# Mutating a nanobody against a DUF960 domain-containing protein

The target is a DUF960 domain-containing protein, possibly just one domain of it: MFDVNQNRFVTKAVQNIIPLELQQFLWLIIDCRKAAGDRLDYFQVFELRSDHEHQFVCNTQVSPPLQLEYKFTLNSKEVINCNVWLLDNGEYTTMLLPSDY

Starting nanobody, numbered sequentially along the chain: AVQLQASGGGFVQPGGSLRLSCAASGFTGGFSRNNWFRQAPGKEREFVSEIPDFGGYTYYADSVKGRFTISRDNSKNTVYLQMNSLRAEDTATYYCAKINIDITTNKSTTYWGQGTQVTVSS

This is the structural model for those sequences.
């Protein structure tokens, strides 16, 4: 699941709202988890929240249940408060907002 | 609230077939995953199969691969489990479940149906 060789798509809404650096970080989280041998669910949930200086990312999945938090400083000053989903449908993976669904 | 009704259980000889149905109502928005579980007397409830509302993946426990097929009919809000080549070990109460991820809160909620009995005996 989430094989690095699968095509990766983002919705228009994601392109318009989520800075590219943050998009790349969400993919990196999954790629690092896969490399670490985590069991990945086909449906990945991200909660993006910020304070004045840091971006927080909470990654969750249903099966197996897991919650991981990440904190970092973006090069961009534009920090994001929203929810993002990653979905692997068996042919490709998509980054989308819940409202895109 | 989501309501789930499982049906289609019964008595069958080894090697026989049954088709279970799980009708759902009261959907809220969000991403849903549809599951079958089973529980034999004196055992823990175990996963059988999963199909999401959208997408191409289907999942099966190793014990049922090649014999059971999960499917869905979205126009009827119904999920099916076709059970072929039934064995005595498949005797259990079968439960359908729906795991919904709410579009607004990102939180999952699991809804359970009532069980339907499957008995495989000569």
């Amino acid at each position: 699941m989430f094989d690095v060789n699968q095509n990766r798509f983002v919705t228009k809404a994601v392109q318009n709202i989520i800075p590219l650096e943050l998009q790349q970080f969400l993919w990196l989280i999954i790629d690092c988890r896969k490399a670490a041998g985590d069991r990945l669910d086909y449906f990945q949930v991200f909660e993006l929240r910020s304070d004045h200086e840091h971006q927080f990312v909470c990654n969750t999945q249903v099966s197996p249940p897991l919650q991981l938090e990440y904190k970092f400083t973006l090069n961009s000053k534009e920090v994001i408060n929203c929810n993002v989903w990653l979905l692997d449908n068996g042919e490709y993976t998509t980054m989308l907002l819940p409202s895109d669904y | 609230a989501v309501q789930l009704q499982a049906s289609g259980g019964g008595f069958v000889q080894p090697g026989g077939s049954l088709r279970l149905s799980c009708a759902a109502s009261g959907f809220t928005g969000g991403f849903s995953r549809n599951n079958w579980f089973r529980q034999a007397p004196g055992k823990e409830r175990e996963f059988v199969s999963e199909i999401p509302d959208f997408g191409g993946y289907t999942y099966y426990a190793d014990s049922v691969k090649g014999r059971f097929t999960i499917s869905r009919d979205n126009s009827k809000n119904t999920v099916y489990l076709q059970m072929n080549s039934l064995r005595a070990e498949d005797t259990a109460t079968y439960y359908c479940a729906k795991i919904n991820i709410d579009i607004t809160t990102n939180k999952s909620t699991t809804y359970w149906g009532q069980g339907t009995q499957v008995t495989v005996s000569s």

Nothing here is measured in the lab: both the structures and the effects on binding are computed.

## Trial 1: Asn106→Val

Asn106→Val, in CDR3, is predicted to destabilize the complex relative to the template, meaning the best design so far. The asparagine lies against target Val45 and Asn83 and hydrogen-bonds to Asn83 and Trp85. The mutant cannot be placed reliably on the target, so its contacts are unknown. A valine side chain cannot form hydrogen bonds, however, which plausibly accounts for the loss.

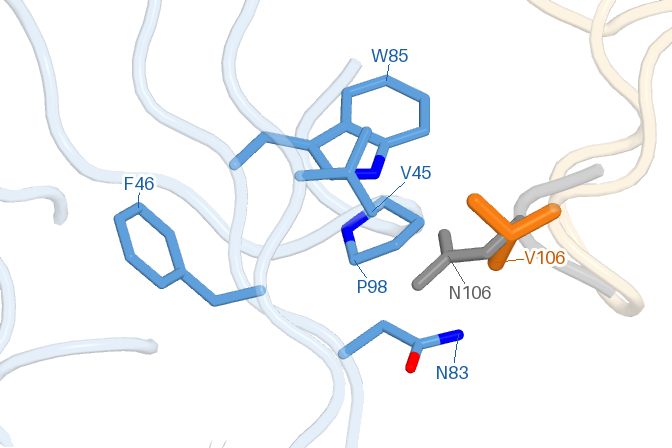
Asn106→Val with the old side chain in gray, the new one in orange, and target Val45, Phe46, Asn83, Trp85 and Pro98 in blue. These views use one predicted model apiece and draw its polar contacts as dashes; some don't hold up in repeat predictions, and the text doesn't count them.

## Trial 2: Phe31→Leu

With Phe31→Leu in CDR1, predicted affinity is lower. Phe31 sits in a largely aromatic patch formed by target Tyr42, Phe43, Trp85, Leu87 and Tyr101. Leucine is also hydrophobic, but its shape may fit this patch less well. There is no trustworthy model of the mutant complex to check that against.

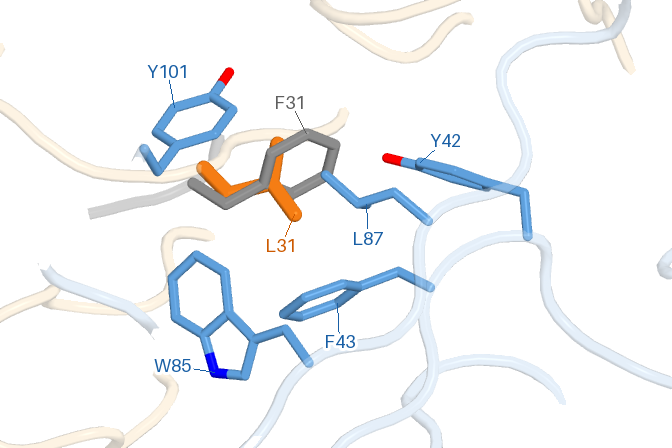
Phe31→Leu among target Tyr42, Phe43, Trp85, Leu87 and Tyr101.

## Trial 3: Gly55→Thr and Asp102→Ile

Combining Gly55→Thr in CDR2 with Asp102→Ile in CDR3 is expected to hurt. Both original residues are peripheral: Gly55 grazes target Asn89, and Asp102 only just reaches target Trp85. These faint contacts do not explain the result, and the mutant's binding geometry is uncertain. The starting design remains the template.

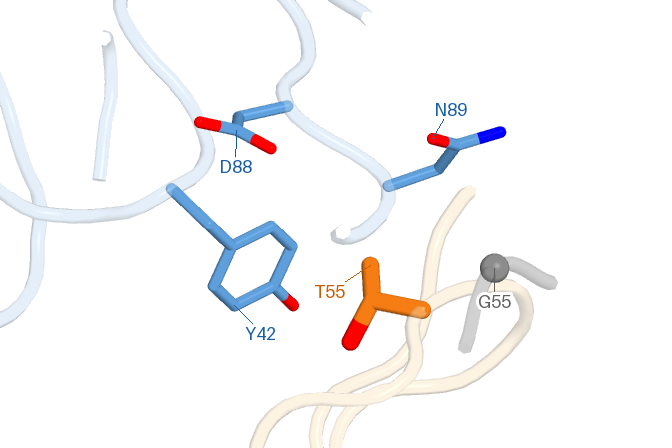
Gly55→Thr near target Tyr42, Asp88 and Asn89.

## Trial 4: Ile103→Lys and Ser108→Arg

Ile103→Lys and Ser108→Arg, both in CDR3, make the modelled interaction stronger. Ile103 rests on target Pro98. Lysine keeps that contact, reaches target Tyr101 and hydrogen-bonds to its backbone, a role that suits a long carbon chain ending in an amine. At 108, a marginal contact with target Val62 becomes proper packing with arginine. Either mutation could supply the gain, and both enter the template.

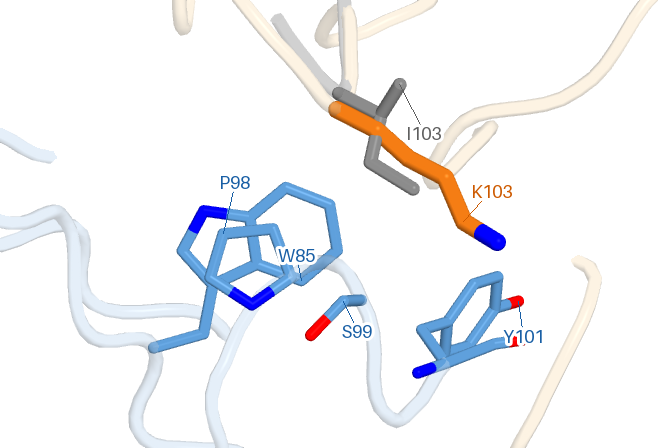
Ile103→Lys with target Trp85, Pro98, Ser99 and Tyr101.

## Trial 5: Phe31→Ile, Arg33→Tyr and Phe54→Tyr

Together, Phe31→Ile and Arg33→Tyr in CDR1 and Phe54→Tyr in CDR2 are predicted to be deleterious. Arg33 makes a salt bridge with target Asp41 and a hydrogen bond to target Tyr42. Tyrosine gives up both, although it hydrogen-bonds to Asp41 and adds packing there and on target Phe43. Ile31 stays in the aromatic patch but loses target Tyr42, which Tyr54 picks up alongside Leu87 and Asn89.

Elsewhere, binder Tyr59 leaves target Tyr42, Lys103 trades packing on target Tyr101 for Trp85, and the backbone of binder Thr104 loses its hydrogen bond to target Asn83. The missing charge pair is a reasonable suspect, but too much changes to be sure.

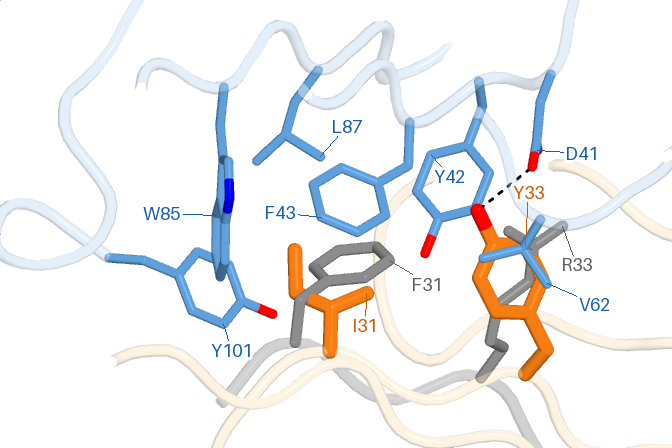
Phe31→Ile and Arg33→Tyr with target residues including Asp41, Tyr42, Phe43 and Trp85.

## Trial 6: Pro52→Ser

Pro52→Ser, in CDR2, weakens the modelled interaction. Both residues contact target Tyr42, but with serine, binder Glu50 loses its hydrogen bond to that tyrosine. Proline restricts the backbone and offers a nonpolar ring to an aromatic neighbour, so it may keep this part of CDR2 better arranged.

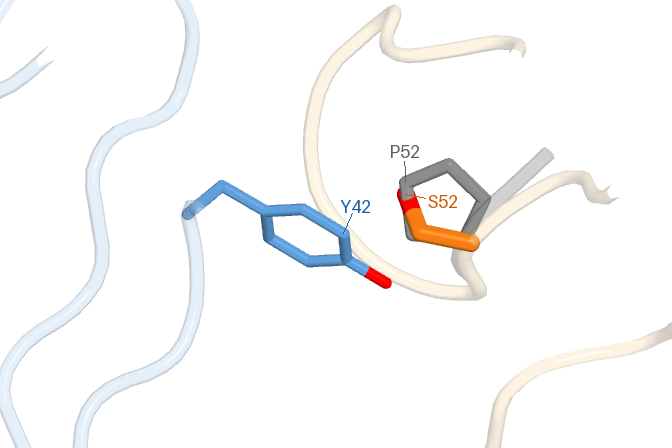
Pro52→Ser beside target Tyr42.

## Trial 7: Gly30→Glu and Tyr57→Trp

After Gly30→Glu in CDR1 and Tyr57→Trp in CDR2, predicted affinity is lower. Gly30 skims target Tyr101, while the glutamate finds no lasting partner. Tyr57 lies across target Met1, Tyr42, Asp88, Asn89 and Gly90 and hydrogen-bonds to Asp88. Tryptophan loses that bond and the contacts with Met1 and Asn89. Its larger ring may fit poorly, though replacing a flexible glycine at 30 could also carry a cost.

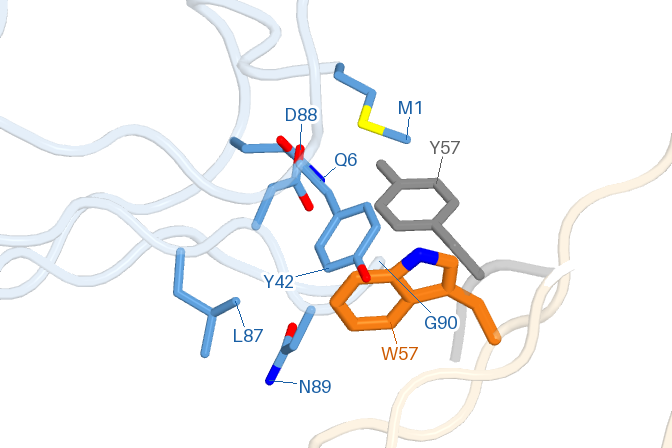
Tyr57→Trp with target residues including Met1, Tyr42, Asp88, Asn89 and Gly90.

## Trial 8: Gly55→Ser and Tyr57→Val

The CDR2 pair Gly55→Ser and Tyr57→Val is predicted to be roughly neutral, and the template is unchanged. Ser55 has no consistent contact, and Val57 gives up tyrosine's packing and hydrogen bond, merely brushing target Asn89. A new hydrogen bond from binder Arg108 to the backbone of target Val62 may compensate. Alternatively, Tyr57 may contribute less than its broad contact suggests.

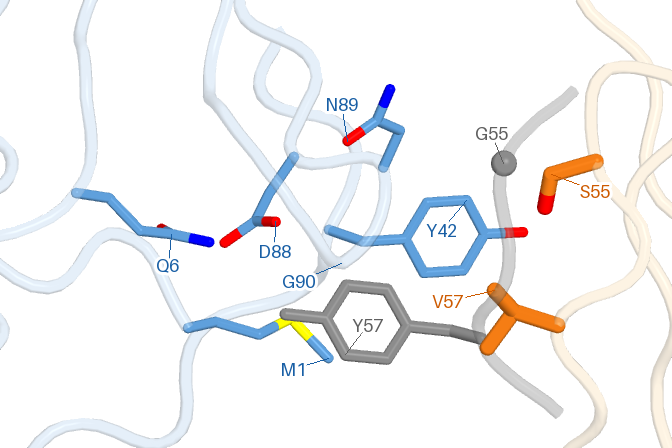
Tyr57→Val and Gly55→Ser near target Met1, Tyr42, Asp88, Asn89 and Gly90.

## Trial 9: Ile101→Tyr

Ile101→Tyr in the binder's CDR3 is expected to hurt. Isoleucine fits against target Phe43, Val62 and Trp85, and tyrosine keeps these while adding Val45. Meanwhile, binder Asn106 loses its own contact with Val45, and both Asn106 and Thr104 lose hydrogen bonds to target Asn83. The bigger ring seems to gain its contact by displacing the rest of the loop.

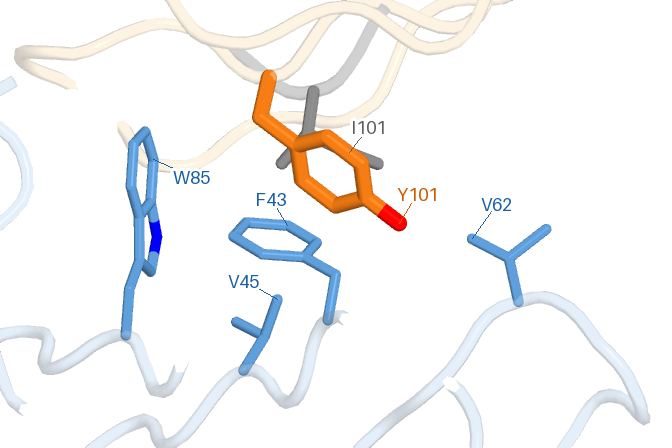
Binder Ile101→Tyr against target Phe43, Val45, Val62 and Trp85.

## Trial 10: Tyr59→Phe

Tyr59→Phe, in CDR2, is predicted to stabilize the complex and joins the template. Either ring lies against target Met1 and Tyr42, so the contacts alone do not explain the gain. The tyrosine hydroxyl has no hydrogen bond to the target, and removing it may avoid the cost of partly burying an unpaired polar group.

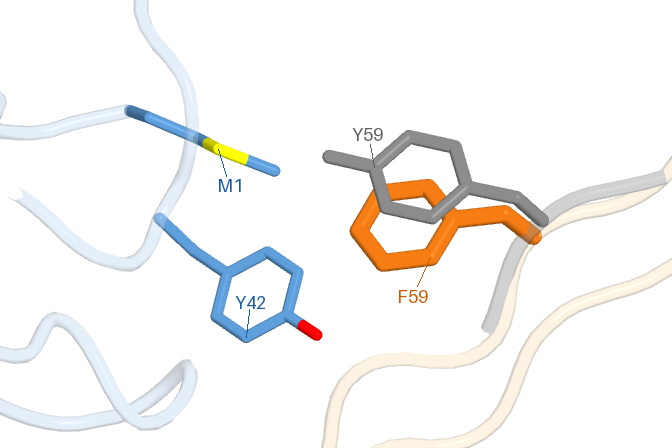
Tyr59→Phe next to target Met1 and Tyr42.

## Trial 11: Pro52→Ser

On the template carrying Phe59, Pro52→Ser again lowers predicted affinity. Serine still contacts target Tyr42. This time the backbone hydrogen bond between binder Gly56 and target Asn89 disappears, while Tyr57 gains a bond to the backbone of target Gly90. A different bond breaks than in trial 6, which fits the idea that proline shapes CDR2 as a whole.

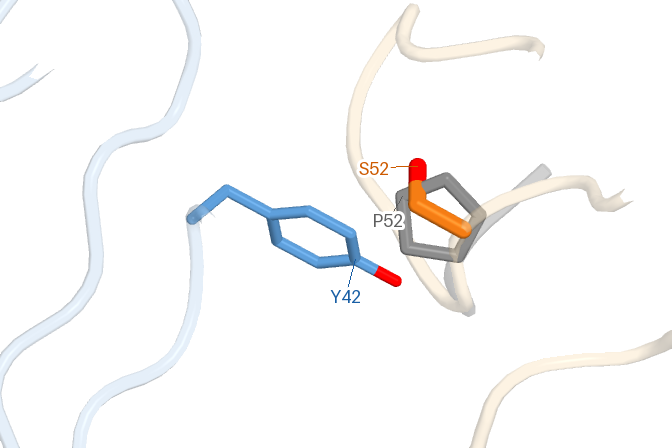
Pro52→Ser shown with target Tyr42.

## Trial 12: Pro52→Ser and Ile101→Tyr

When Pro52→Ser and Ile101→Tyr are combined, the modelled interaction gets weaker. Ser52 remains against target Tyr42. The binder's new Tyr101 extends beyond target Phe43 and Trp85 to Val45 and Val62, and Lys103 gains target Ser99, but Asn106 once more loses Val45. Each mutation is predicted to hurt alone, and pairing them brings no rescue.

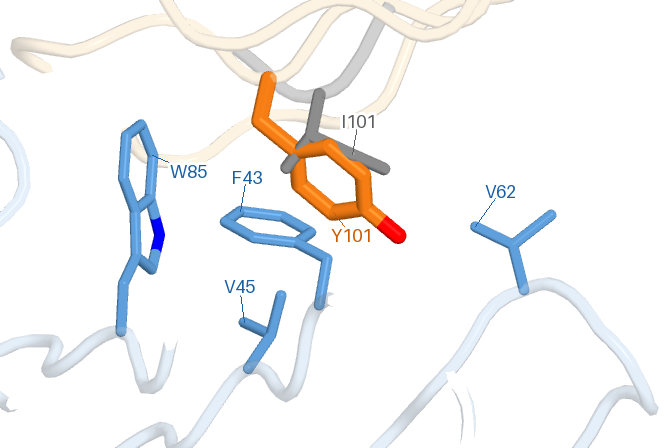
Binder Ile101→Tyr with target Phe43, Val45, Val62 and Trp85.

## Trial 13: Phe54→Tyr, Gly55→Thr and Lys103→Ala

Phe54→Tyr, Gly55→Thr and Lys103→Ala are jointly predicted to destabilize the complex. Phe54 packs against target Leu87, Asn89 and Tyr101, whereas Tyr54 only grazes the latter two. Thr55 makes closer contact with Asn89 than glycine does. Ala103 retains target Pro98 but loses both the packing and the backbone hydrogen bond at target Tyr101. The looser hold on that residue may be the cause, though no single mutation is isolated.

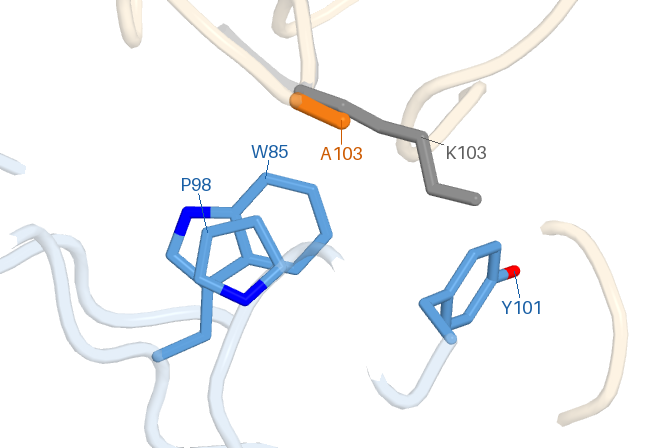
Lys103→Ala near target Trp85, Pro98 and Tyr101.

## Trial 14: Arg33→Tyr, Gly55→Pro and Asn106→Gln

With Arg33→Tyr, Gly55→Pro and Asn106→Gln, predicted affinity is far lower. Tyr33 replaces the salt bridge to target Asp41 with a hydrogen bond and loses target Tyr42 altogether. Pro55 hardly meets the target, but neighbouring Gly56 and Tyr57 both lose interactions with target Asn89, perhaps because proline reshapes the turn. Gln106 keeps the hydrogen bond to target Trp85 but drops the one to Asn83 and the contact with Val45. Binder Ile101 also leaves Trp85, so the losses span all three CDRs.

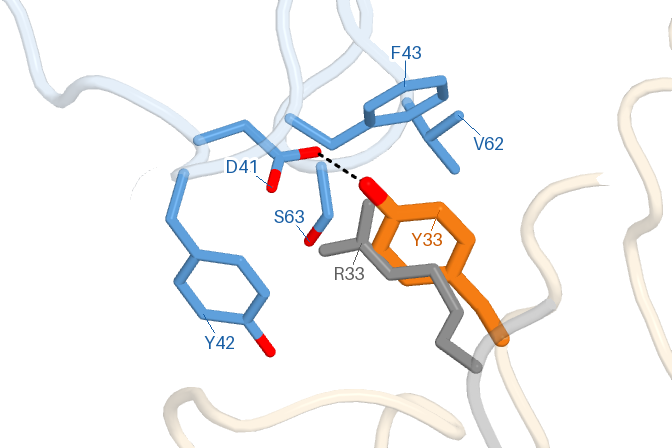
Arg33→Tyr with target Asp41, Tyr42, Phe43, Val62 and Ser63.

## Trial 15: Lys103→Thr

Lys103→Thr alone is predicted to be strongly deleterious. Threonine touches target Pro98 and Trp85, but it neither packs against target Tyr101 nor bonds to its backbone. Isoleucine and alanine miss that residue too, which suggests that the position needs lysine's reach. Tyr101 ends the modelled target chain, so a positive charge may also be welcome near it.

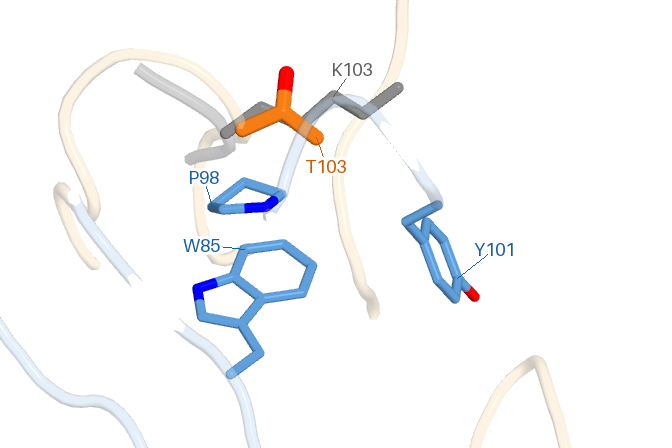
Lys103→Thr beside target Trp85, Pro98 and Tyr101.

## Trial 16: Phe31→Ile, Asp102→Ser and Asn106→Gln

The combination of Phe31→Ile, Asp102→Ser and Asn106→Gln is predicted to be beneficial, and all three are carried forward. Ile31 holds target Phe43, Trp85, Leu87 and Tyr101 and releases Tyr42, which binder Phe54 now contacts. Ser102, like aspartate, only skims target Trp85, but it removes a negative charge. Gln106 loses the hydrogen bond to target Asn83, still lies against Val45 and Asn83, and now packs against Trp85 as well as bonding to it. Binder Ile101 loses its Trp85 contact.

The gain may come from this redistributed packing. Ile31 and Gln106 also appear in rejected combinations, and none of the three is tested alone, so credit belongs to the set.

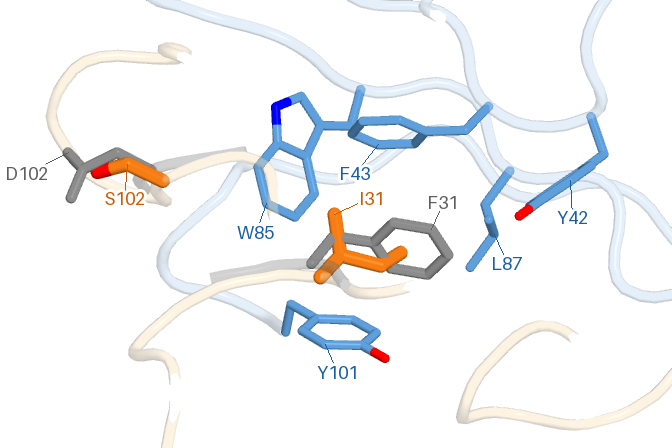
Phe31→Ile and Asp102→Ser with target Tyr42, Phe43, Trp85, Leu87 and Tyr101.

## Trial 17: Tyr57→Arg and Ser102→Leu

Tyr57→Arg with Ser102→Leu leaves predicted affinity about the same, and neither is kept. Arginine retains target Met1 and Gly90 and turns the hydrogen bond with Asp88 into a salt bridge, but it loses Tyr42. Those changes may roughly cancel. Leu102 is as marginal to target Trp85 as serine is.

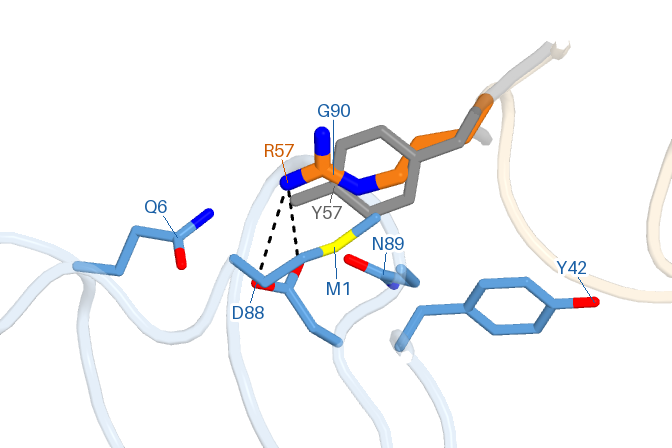
Tyr57→Arg near target Met1, Tyr42, Asp88 and Gly90.

## Trial 18: Arg33→Tyr and Asn34→Thr

The CDR1 mutations Arg33→Tyr and Asn34→Thr make the modelled interaction much weaker. Tyr33 again adds packing and a hydrogen bond at target Asp41 at the price of the salt bridge. Around target Tyr42, the hydrogen bonds from binder Arg33 and Glu50 and the packing from Phe59 all go, while binder Asp53 forms a new bond. Neither residue at 34 makes a persistent target contact, so position 33 is the likelier cause, although an indirect effect of Thr34 is possible.

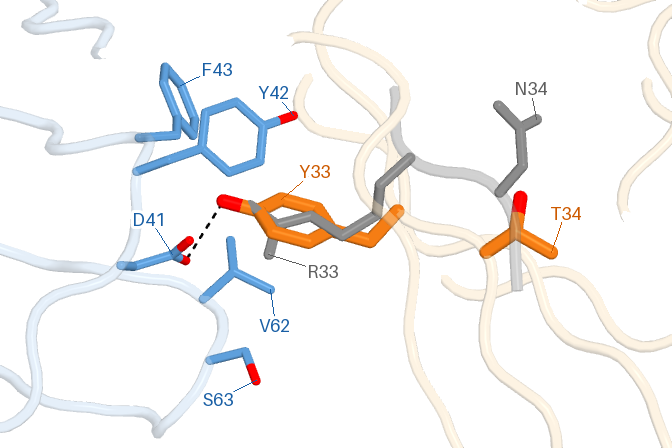
Arg33→Tyr and Asn34→Thr with target Asp41, Tyr42, Phe43, Val62 and Ser63.

## Trial 19: Arg33→Met and Phe54→Trp

Arg33→Met together with Phe54→Trp is expected to hurt badly. Packing actually spreads: Met33 adds target Phe43, Trp54 adds target Phe43 and Asn89, and binder Lys103 and Arg108 settle against target Tyr101 and Val62, respectively. Methionine, however, supplies neither the salt bridge to target Asp41 nor the hydrogen bond to Tyr42. Extra nonpolar contact apparently cannot replace those, though tryptophan's bulk may share the blame.

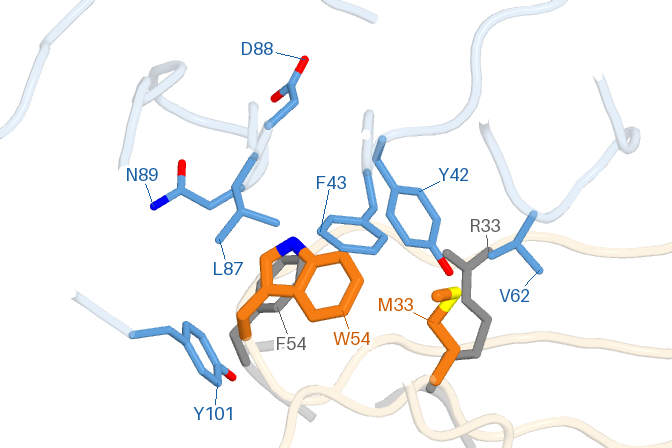
Phe54→Trp and Arg33→Met with target residues including Tyr42, Phe43, Val62, Leu87 and Asn89.

## The resulting design

The best design is the template from trial 16, carrying Phe31→Ile, Tyr59→Phe, Asp102→Ser, Ile103→Lys, Asn106→Gln and Ser108→Arg. Its modelled interaction is far stronger than the starting nanobody's, and its interface is predicted with confidence.

Final sequence: AVQLQASGGGFVQPGGSLRLSCAASGFTGGISRNNWFRQAPGKEREFVSEIPDFGGYTFYADSVKGRFTISRDNSKNTVYLQMNSLRAEDTATYYCAKINISKTTQKRTTYWGQGTQVTVSS

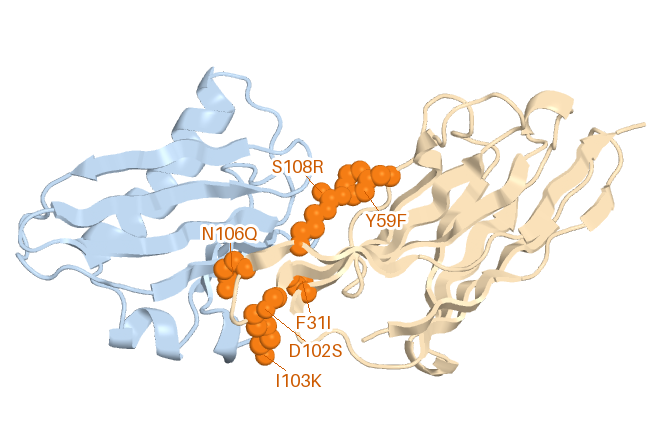
The whole final complex, with the target in pale blue, the binder in pale orange, and side chains that differ from the start as orange spheres.

## What this target wants from a binder

The predictions favor a well-fitted hydrophobic centre with long polar side chains around it. Binder Ile31 and Ile101 together cover target Phe43, Val62, Trp85, Leu87 and Tyr101. Binder Pro52, Phe54 and Phe59 surround target Tyr42, with Glu50 hydrogen-bonding to it, and phenylalanine is preferred over tyrosine at 59.

Among the polar positions, the models favor Arg33 for its salt bridge to target Asp41, Lys103 for its reach to the backbone of target Tyr101, and an amide at 106 that bonds to target Trp85. Every design lacking Arg33 is predicted to bind more weakly, though each also carries other mutations. Positions 57 and 102 look more tolerant, at least in some combinations.

The predictions argue against serine at 52, tyrosine at binder position 101, a short side chain at 103, valine at 106 and leucine at 31. More generally, they disfavor extra bulk that gains packing at the expense of the salt bridge or a neighbour's hydrogen bonds.